How can a small protein cover a greasy surface while accommodating the charges around it? That is the problem posed by a site on a PRD domain-containing protein from Propionibacteriales, where helices present leucine, valine and phenylalanine side chains alongside arginine and aspartate.

Target sequence: MSASRFVTHLRYVFARIDRRVQIDDTPHALVHSISETYPDEMATAQRIAYLVQVGLRASITGDETAFVALHVARLVKDVRGLERQPGHGGRAEGRT

The starting design is an 83-residue minibinder that meets this site with two helices and an N-terminal loop.

Starting sequence: NNSIKFSRTELIVLRLILGALAIELKEAKEEEKEATSKDDKKERKRIRSFRKTIIKIMRILISALKDNGEDARDFEDFVANNQ

This is the structural model for those sequences.
């Protein structure tokens, strides 16, 4: 079940935020590729990151936000499979 | 802060994130018990700080659900029982 892997990955993101040792050296091409492939999910992740930054009075790097966006994309795919919504082409050329 | 609007799909995603955080909170409580039984004060303090951060994040996301008209009573009760 992808939920177990999702829980594990979120643990590390929030542990890094808590310890103030966030990822900030991801290659720009990788972050750009995530934004290009999952633009809606990146926007969702940015809104989540904004809420968390305000509430914790702490910054969240763009790298961490991009990794959250990957997890959001997985969850959206799972949710859309349950709702049978028209998607962003979940079978398009390896983006999923 | 100002209310941020989320779509229906996004609200379901927030609930899934809250569920994941609930699991993390329970695991951190067990880890704190283990650190206490080992008299490892440094590790206990570290875990306690992490638990407080998870609770804060859960409360932030609960508030976002409520601002979007969602019932979040199950998560509110969970946080209250696991402080």
């Amino acid at each position: 079940m992808s939920a177990s892997r999702f829980v594990t990955h979120l643990r590390y993101v929030f542990a890094r935020i808590d310890r103030r040792v966030q990822i900030d050296d991801t290659p720009h091409a990788l972050v750009h590729s995530i934004s290009e492939t999952y633009p809606d999910e990146m926007a969702t992740a940015q809104r989540i990151a904004y809420l968390v930054q305000v509430g914790l009075r702490a910054s969240i790097t763009g790298d961490e936000t991009a990794f959250v966006a990957l997890h959001v994309a997985r969850l959206v795919k799972d949710v859309r499979g349950l709702e049978r919504q028209p998607g962003h082409g979940g079978r398009a050329e390896g983006r999923t | 802060n100002n209310s941020i609007k989320f779509s229906r799909t996004e609200l379901i995603v927030l609930r899934l994130i809250l569920g994941a955080l609930a699991i993390e909170l329970k695991e951190a409580k067990e880890e704190e018990k283990e650190a206490t039984s080992k008299d490892d004060k440094k590790e206990r303090k570290r875990i306690r700080s992490f638990r407080k951060t998870i609770i804060k994040i859960m409360r932030i996301l609960i508030s976002a659900l409520k601002d979007n008209g969602e019932d979040a009573r199950d998560f509110e009760d969970f946080v209250a029982n696991n402080q």

Every gain, loss or lack of change described here, like every structure, is estimated by computation rather than measured. All substitutions are in the binder, and each mutant is built on the running best and compared with it.

Problem: What does Glu24Asp, in the first helix, do to the starting design?

Solution: Predicted binding is greatly reduced. Glu24 lies against target Val7 and Arg11 and forms a salt bridge with the arginine, whereas the mutant cannot be placed reliably. Aspartate keeps the charge but is a methylene shorter, which suggests that reach or nonpolar surface matters here.

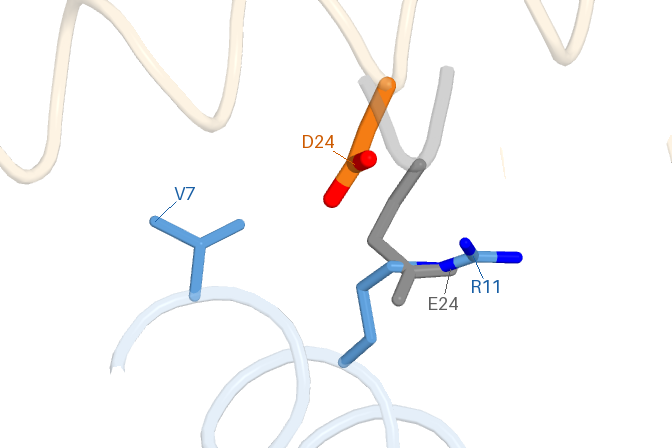
Glu24Asp beside target Val7 and Arg11, with the old side chain gray, the new one orange and target residues blue. The close-ups each come from a single predicted structure, whose polar contacts are dashed; the discussion ignores those that don't recur across predictions.

Problem: What if the charge is reversed with Glu24Arg?

Solution: This mutant scores far below the starting design, and its binding geometry is uncertain. A positive side chain replaces the glutamate that pairs with target Arg11, so repulsion is a plausible cause.

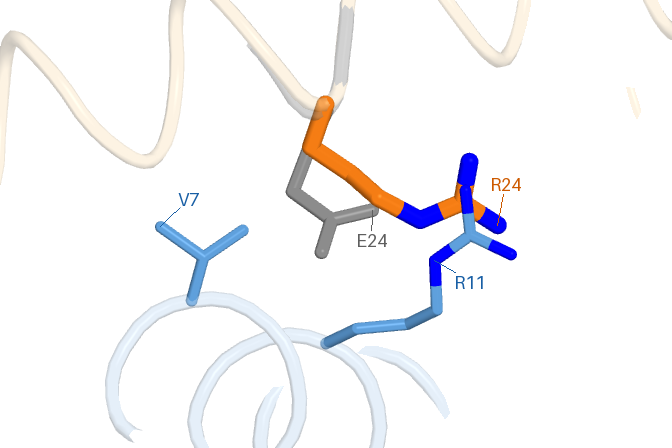
Glu24Arg laid onto the earlier design's pose, near target Val7 and Arg11.

Problem: How do Val13Met and Ile17Val in the first helix fare with Ile60Tyr in the second?

Solution: The modelled interaction gets much weaker. Originally Val13 contacts target Val72, Leu75 and Val76, Ile17 meets target Phe6, and Ile60 rests on target Leu51 and Gly55. The mutant yields no dependable complex. Resizing these side chains may spoil the fit, but none can be blamed individually.

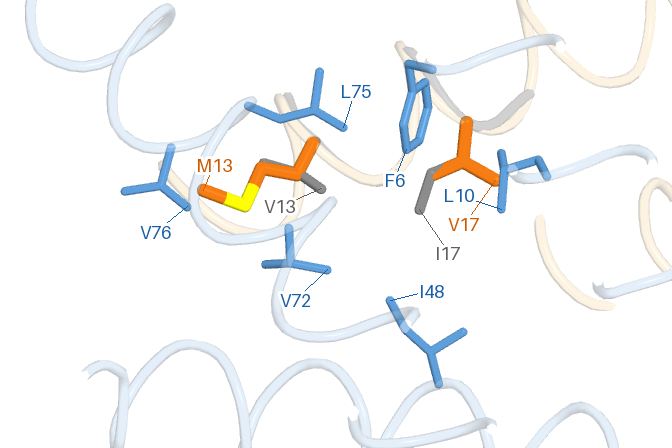
Val13Met and Ile17Val overlaid on the earlier pose, with target Phe6, Val72, Leu75 and Val76.

Problem: What follows from Lys5Ile, in the N-terminal loop?

Solution: Predicted binding is improved, and Lys5Ile is carried forward in the running best. A flexible, charged side chain becomes branched and nonpolar, yet both only graze target Arg47, so the contacts do not explain the gain.

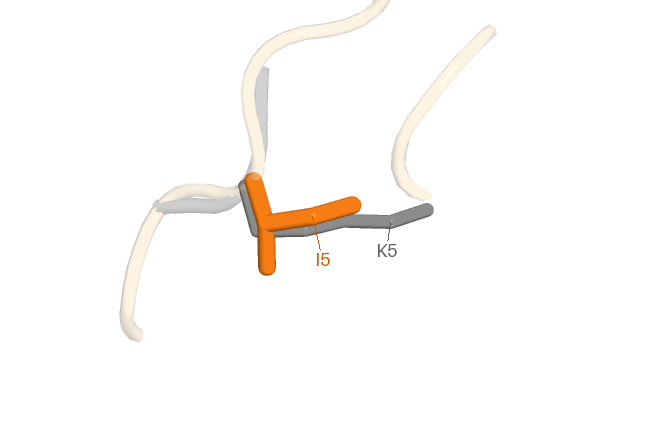
Lys5Ile, with no target residue near enough to draw.

Problem: What is the combined effect of Leu14Met and Glu27Ile in the first helix and Phe50Val in the second?

Solution: They are expected to hurt badly. In the running best, Leu14 sits against target Ile48, Glu27 skims target Arg11, and Phe50 covers target Arg11 and Ala15. Valine may be too small to replace the ring, though without a trustworthy pose or separate substitutions the cause stays open.

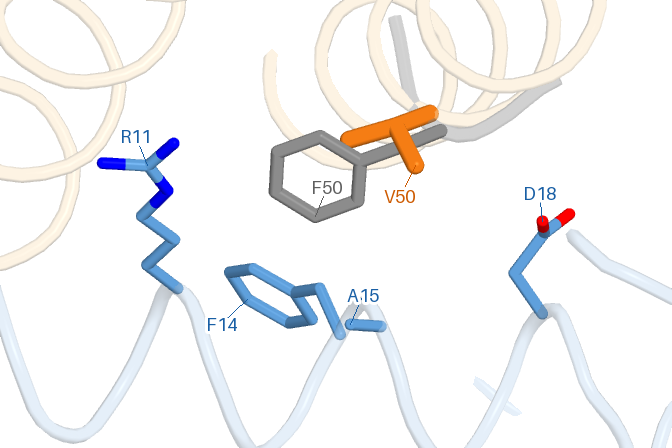
Phe50Val among target Arg11, Phe14, Ala15 and Asp18.

Problem: Suppose the loop takes Phe6Asp and the first helix takes Glu10Gln and Glu24Gln. What happens?

Solution: Predicted binding falls steeply, and no clear arrangement emerges. The binder gives up a ring that rests on target Arg47 and Leu51, as well as the charges through which Glu10 pairs with target Arg47 and Glu24 with target Arg11. Any of these losses could contribute.

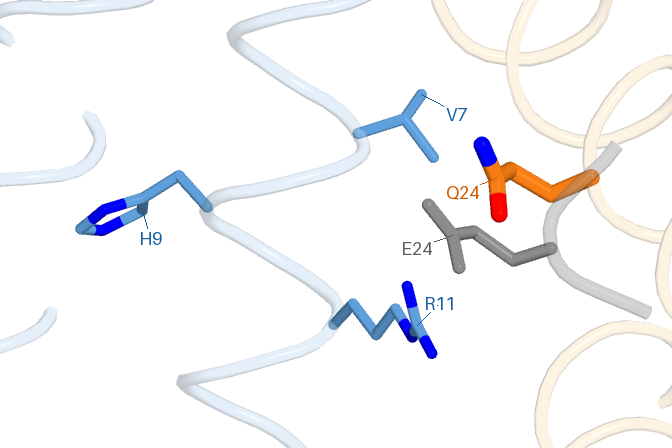
Glu24Gln with target Val7, His9 and Arg11.

Problem: Where do Glu27Leu and Glu31Asp in the first helix, plus Leu61Phe in the second, leave the design?

Solution: It scores far below the running best. Leu61 only brushes target Ile48, while Phe61 reaches target Leu51 and Val52. However, neither Leu27 nor Asp31 keeps a steady contact, so the salt bridge from Glu31 to target Arg11 disappears. Binder Leu16, Ile17 and Leu21 also lose their packing with target Leu75, Leu10 and Phe14, respectively, which probably outweighs the gains.

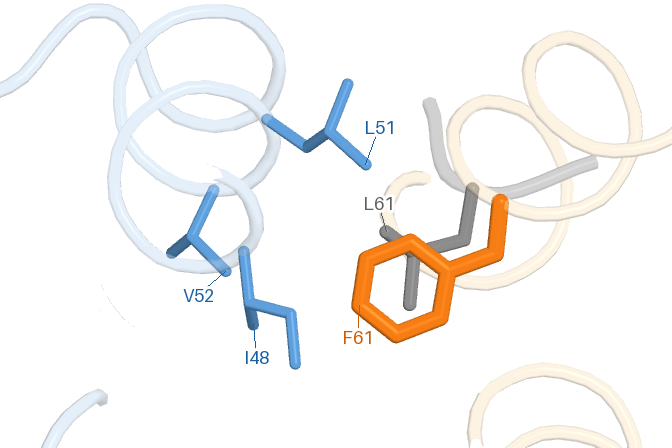
Leu61Phe with target Ile48, Leu51 and Val52.

Problem: How does exchanging rings in the second helix, with Phe50His, turn out?

Solution: The mutant is expected to be a much weaker binder. Phenylalanine presses against target Arg11 and Ala15, histidine hardly reaches them, and binder Ser49 loses its hydrogen bond to target Asp18. The smaller, more polar ring seems a poor match for the alanine and the hydrocarbon part of the arginine.

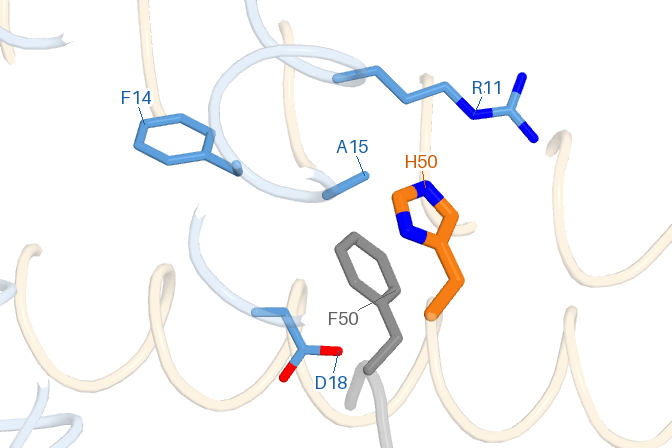
Phe50His near target Arg11, Phe14, Ala15 and Asp18.

Problem: What comes of Thr9Trp, Leu21Tyr and Glu24Gln, all in the first helix?

Solution: Predicted binding is sharply reduced, with no reliable placement. Beforehand, Thr9 touches target Val76, Leu21 meets target Phe14, and Glu24 pairs with target Arg11. The large rings may crowd their neighbours, and glutamine gives up the salt bridge while remaining polar.

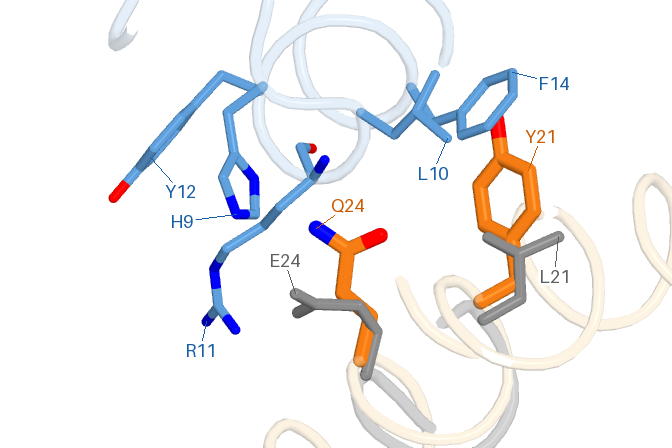
Glu24Gln and Leu21Tyr superimposed on the earlier pose, near target Leu10, Arg11 and Phe14.

Problem: What does Ala64Glu do in the second helix?

Solution: It makes the modelled interaction far weaker. Alanine lightly touches target Leu51, and the mutant has no well-defined pose. A longer, charged side chain may be costly to fit beside that leucine, which offers nothing to replace the water around a carboxylate.

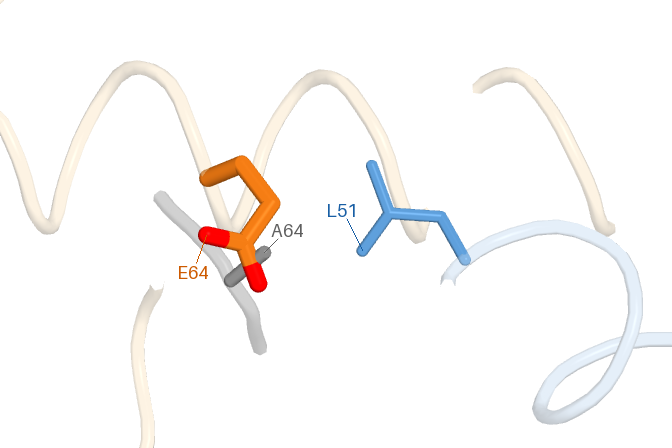
Ala64Glu beside target Leu51.

Problem: How does Val13Ala in the first helix perform with Phe50Leu and Ile54Leu in the second?

Solution: The mutant scores above the running best and replaces it, so all three substitutions join Lys5Ile. Val13 nestles against target Val72 and Leu75, whereas Ala13 only skims target Thr44 and Val72. Leu50 keeps the contact with target Arg11 but not Ala15, and position 54 trades a faint touch on target Phe14 for packing on Arg11.

Elsewhere, binder Asn2 gains a hydrogen bond to target Tyr50, the Ile5 backbone gains one to target Arg47, and Leu16 reaches target Val76. Binder Thr9 and Ile12 lose packing, and Glu10 loses its hydrogen bond to target Thr44. The binder appears to resettle, and no single substitution can take the credit.

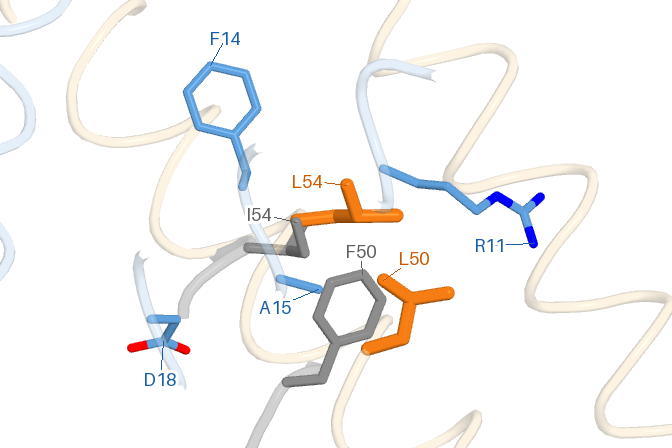
Phe50Leu and Ile54Leu with target Arg11, Phe14, Ala15 and Asp18.

Problem: What is the effect of Ile57Gln, in the second helix?

Solution: It is expected to hurt severely. Ile57 fits among target Phe14, Val52 and Leu56, and the mutant finds no convincing position. An amide would probably lack hydrogen-bond partners in this nonpolar patch.

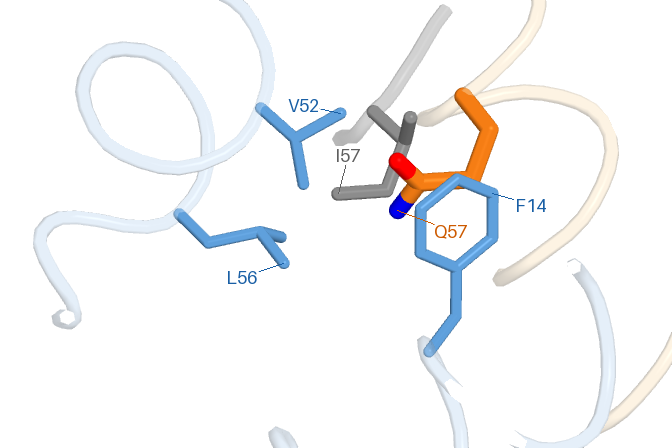
Ile57Gln among target Phe14, Val52 and Leu56.

Problem: What about Phe6Tyr in the loop, with Leu54Met and Ile57Phe in the second helix?

Solution: The modelled interaction weakens greatly, and the new contacts cannot be assigned. Binder Phe6 had covered target Arg47 and Leu51, Leu54 had met target Arg11, and Ile57 had filled the patch by target Phe14. The replacements remain largely hydrophobic, so shape may matter at one or more of these positions.

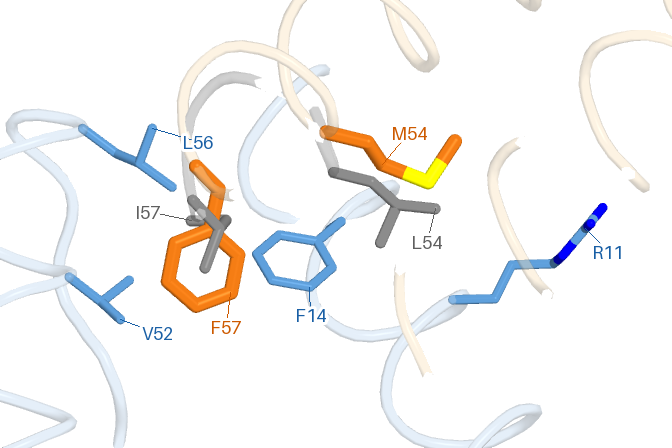
Ile57Phe and Leu54Met with target Arg11, Phe14, Val52 and Leu56.

Problem: How does the design respond to Ala13Glu and Glu24Gly in the first helix and Ile60Thr in the second?

Solution: Predicted binding drops a long way. Glu13 makes more contact than alanine, including a hydrogen bond to target Thr44, but brings its charge close to target Glu41. Gly24 loses the salt bridge to target Arg11 and a hydrogen bond to target His9. Ile60 spans target Leu51, Val52, Gly55 and Leu56, while threonine retains only Leu51. Repulsion and lost packing may both contribute.

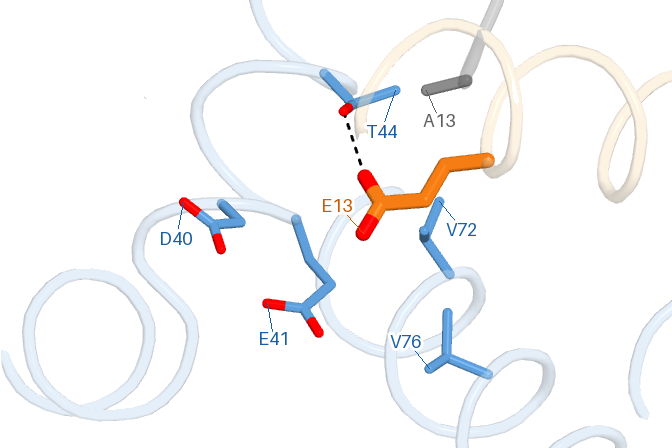
Ala13Glu near target Asp40, Glu41, Thr44, Val72 and Val76.

Problem: What results from Leu16Phe and Ile17Thr in the first helix, with Ala64Ser in the second?

Solution: This mutant is expected to bind far more weakly. Leu16 contacts target Leu75, Val76 and Val79, but phenylalanine keeps only Leu75. Ile17 sits snugly on target Leu10, Val72 and Leu75, which threonine merely grazes. Ser64 preserves alanine's contact with target Leu51, so thinner packing along the first helix is the likelier explanation.

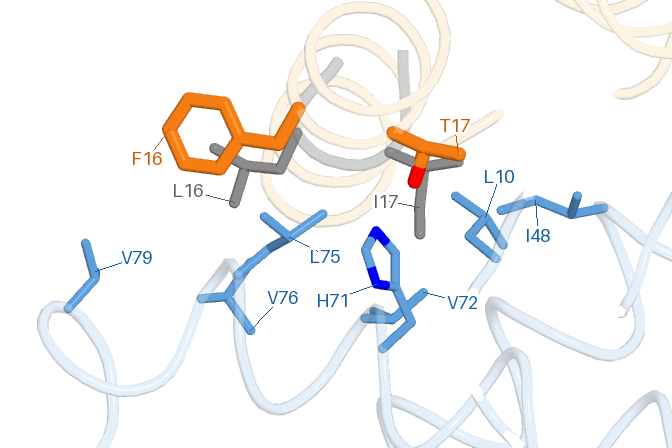
Ile17Thr and Leu16Phe with target Leu10, Val72, Leu75, Val76 and Val79.

Problem: How do Ala20Val and Glu24Lys in the first helix fare alongside Leu61Met in the second?

Solution: Together they score far below the running best, leaving the pose unresolved. Ala20 lightly touches target Leu10 and Leu75, as Leu61 does target Ile48 and Leu51. Lysine in place of Glu24 could repel target Arg11, though the other substitutions may also contribute.

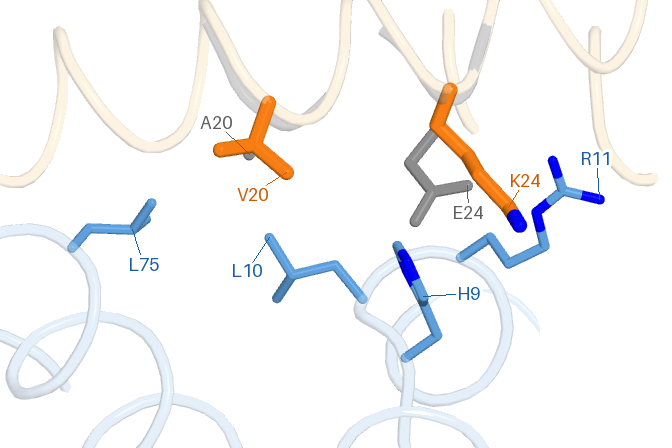
Ala20Val and Glu24Lys laid onto the earlier pose, with target His9, Leu10, Arg11 and Leu75.

Problem: What happens when the loop receives Ile5Asp?

Solution: Predicted binding is heavily reduced, and no credible complex forms in the model. Ile5 hydrogen-bonds to target Arg47 through its backbone, which aspartate could also do, so the contacts offer no direct explanation. The side chain may influence the loop's shape.

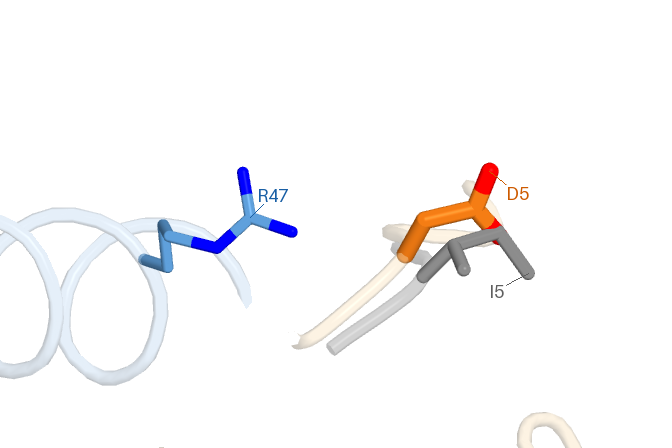
Ile5Asp beside target Arg47.

Problem: What does Glu24Ile do in the first helix?

Solution: The modelled interaction gets stronger, and this mutant becomes the running best. Glutamate's salt bridge to target Arg11 and hydrogen bond to target His9 give way to isoleucine packing against target Val7, Leu10 and Arg11. Nonpolar coverage here seems to be worth more than the charge pair.

Other contacts shift too. Binder Glu10 regains its hydrogen bond to target Thr44, binder Phe6 reaches target Ile48 as Leu14 leaves it, and Leu16 exchanges target Val76 for target Phe6. The hydrogen bond from binder Asn2 to target Tyr50 is lost.

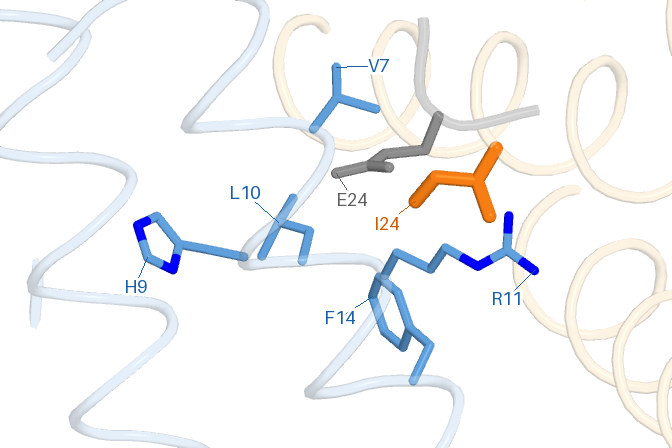
Glu24Ile with target Val7, His9, Leu10, Arg11 and Phe14.

The best design overall carries Lys5Ile, Val13Ala, Glu24Ile, Phe50Leu and Ile54Leu. It scores far above the starting design, and its interface is predicted with confidence.

Final sequence: NNSIIFSRTELIALRLILGALAIILKEAKEEEKEATSKDDKKERKRIRSLRKTLIKIMRILISALKDNGEDARDFEDFVANNQ

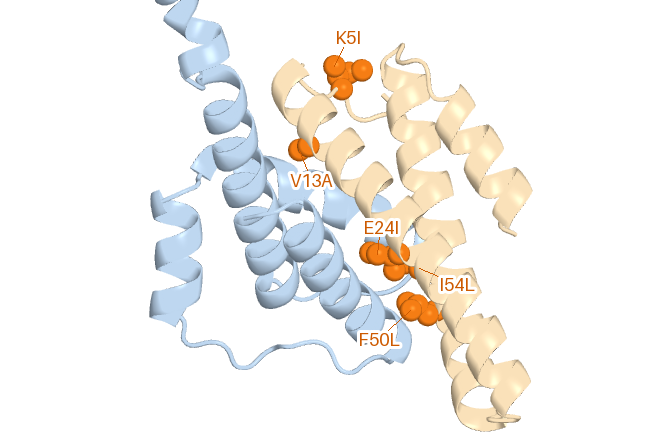
The whole final complex, with the target pale blue, the binder pale orange and side chains that differ from the start as orange spheres.

The predictions favor a binder with a well-fitted, mostly aliphatic face. On the first helix, Leu16, Ile17, Ala20, Leu21, Ile23 and Ile24 cover target Phe6, Val7, Leu10, Phe14, Val72 and Leu75. On the second, Leu50 and Leu54 meet target Ala15 and Phe14, while Ile57 and Ile60 cover the patch around target Val52 and Leu56. The loop contributes the ring of binder Phe6 against target Arg47, Ile48 and Leu51, and scores better with isoleucine at position 5 than with lysine or aspartate.

Polar side chains complete this face: binder Glu10 pairs with target Arg47, binder Glu27 and Glu31 with target Arg11, and binder Ser49 and Thr53 hydrogen-bond to target Asp18, although none is tested alone.

Single substitutions argue against aspartate or arginine at binder position 24, histidine at 50, glutamine at 57 and glutamate at 64. Combined substitutions suggest, less firmly, avoiding larger rings or threonine where leucine and isoleucine already fit. Even beside a target arginine, a close-fitting hydrophobic side chain can be predicted to do better than a salt bridge.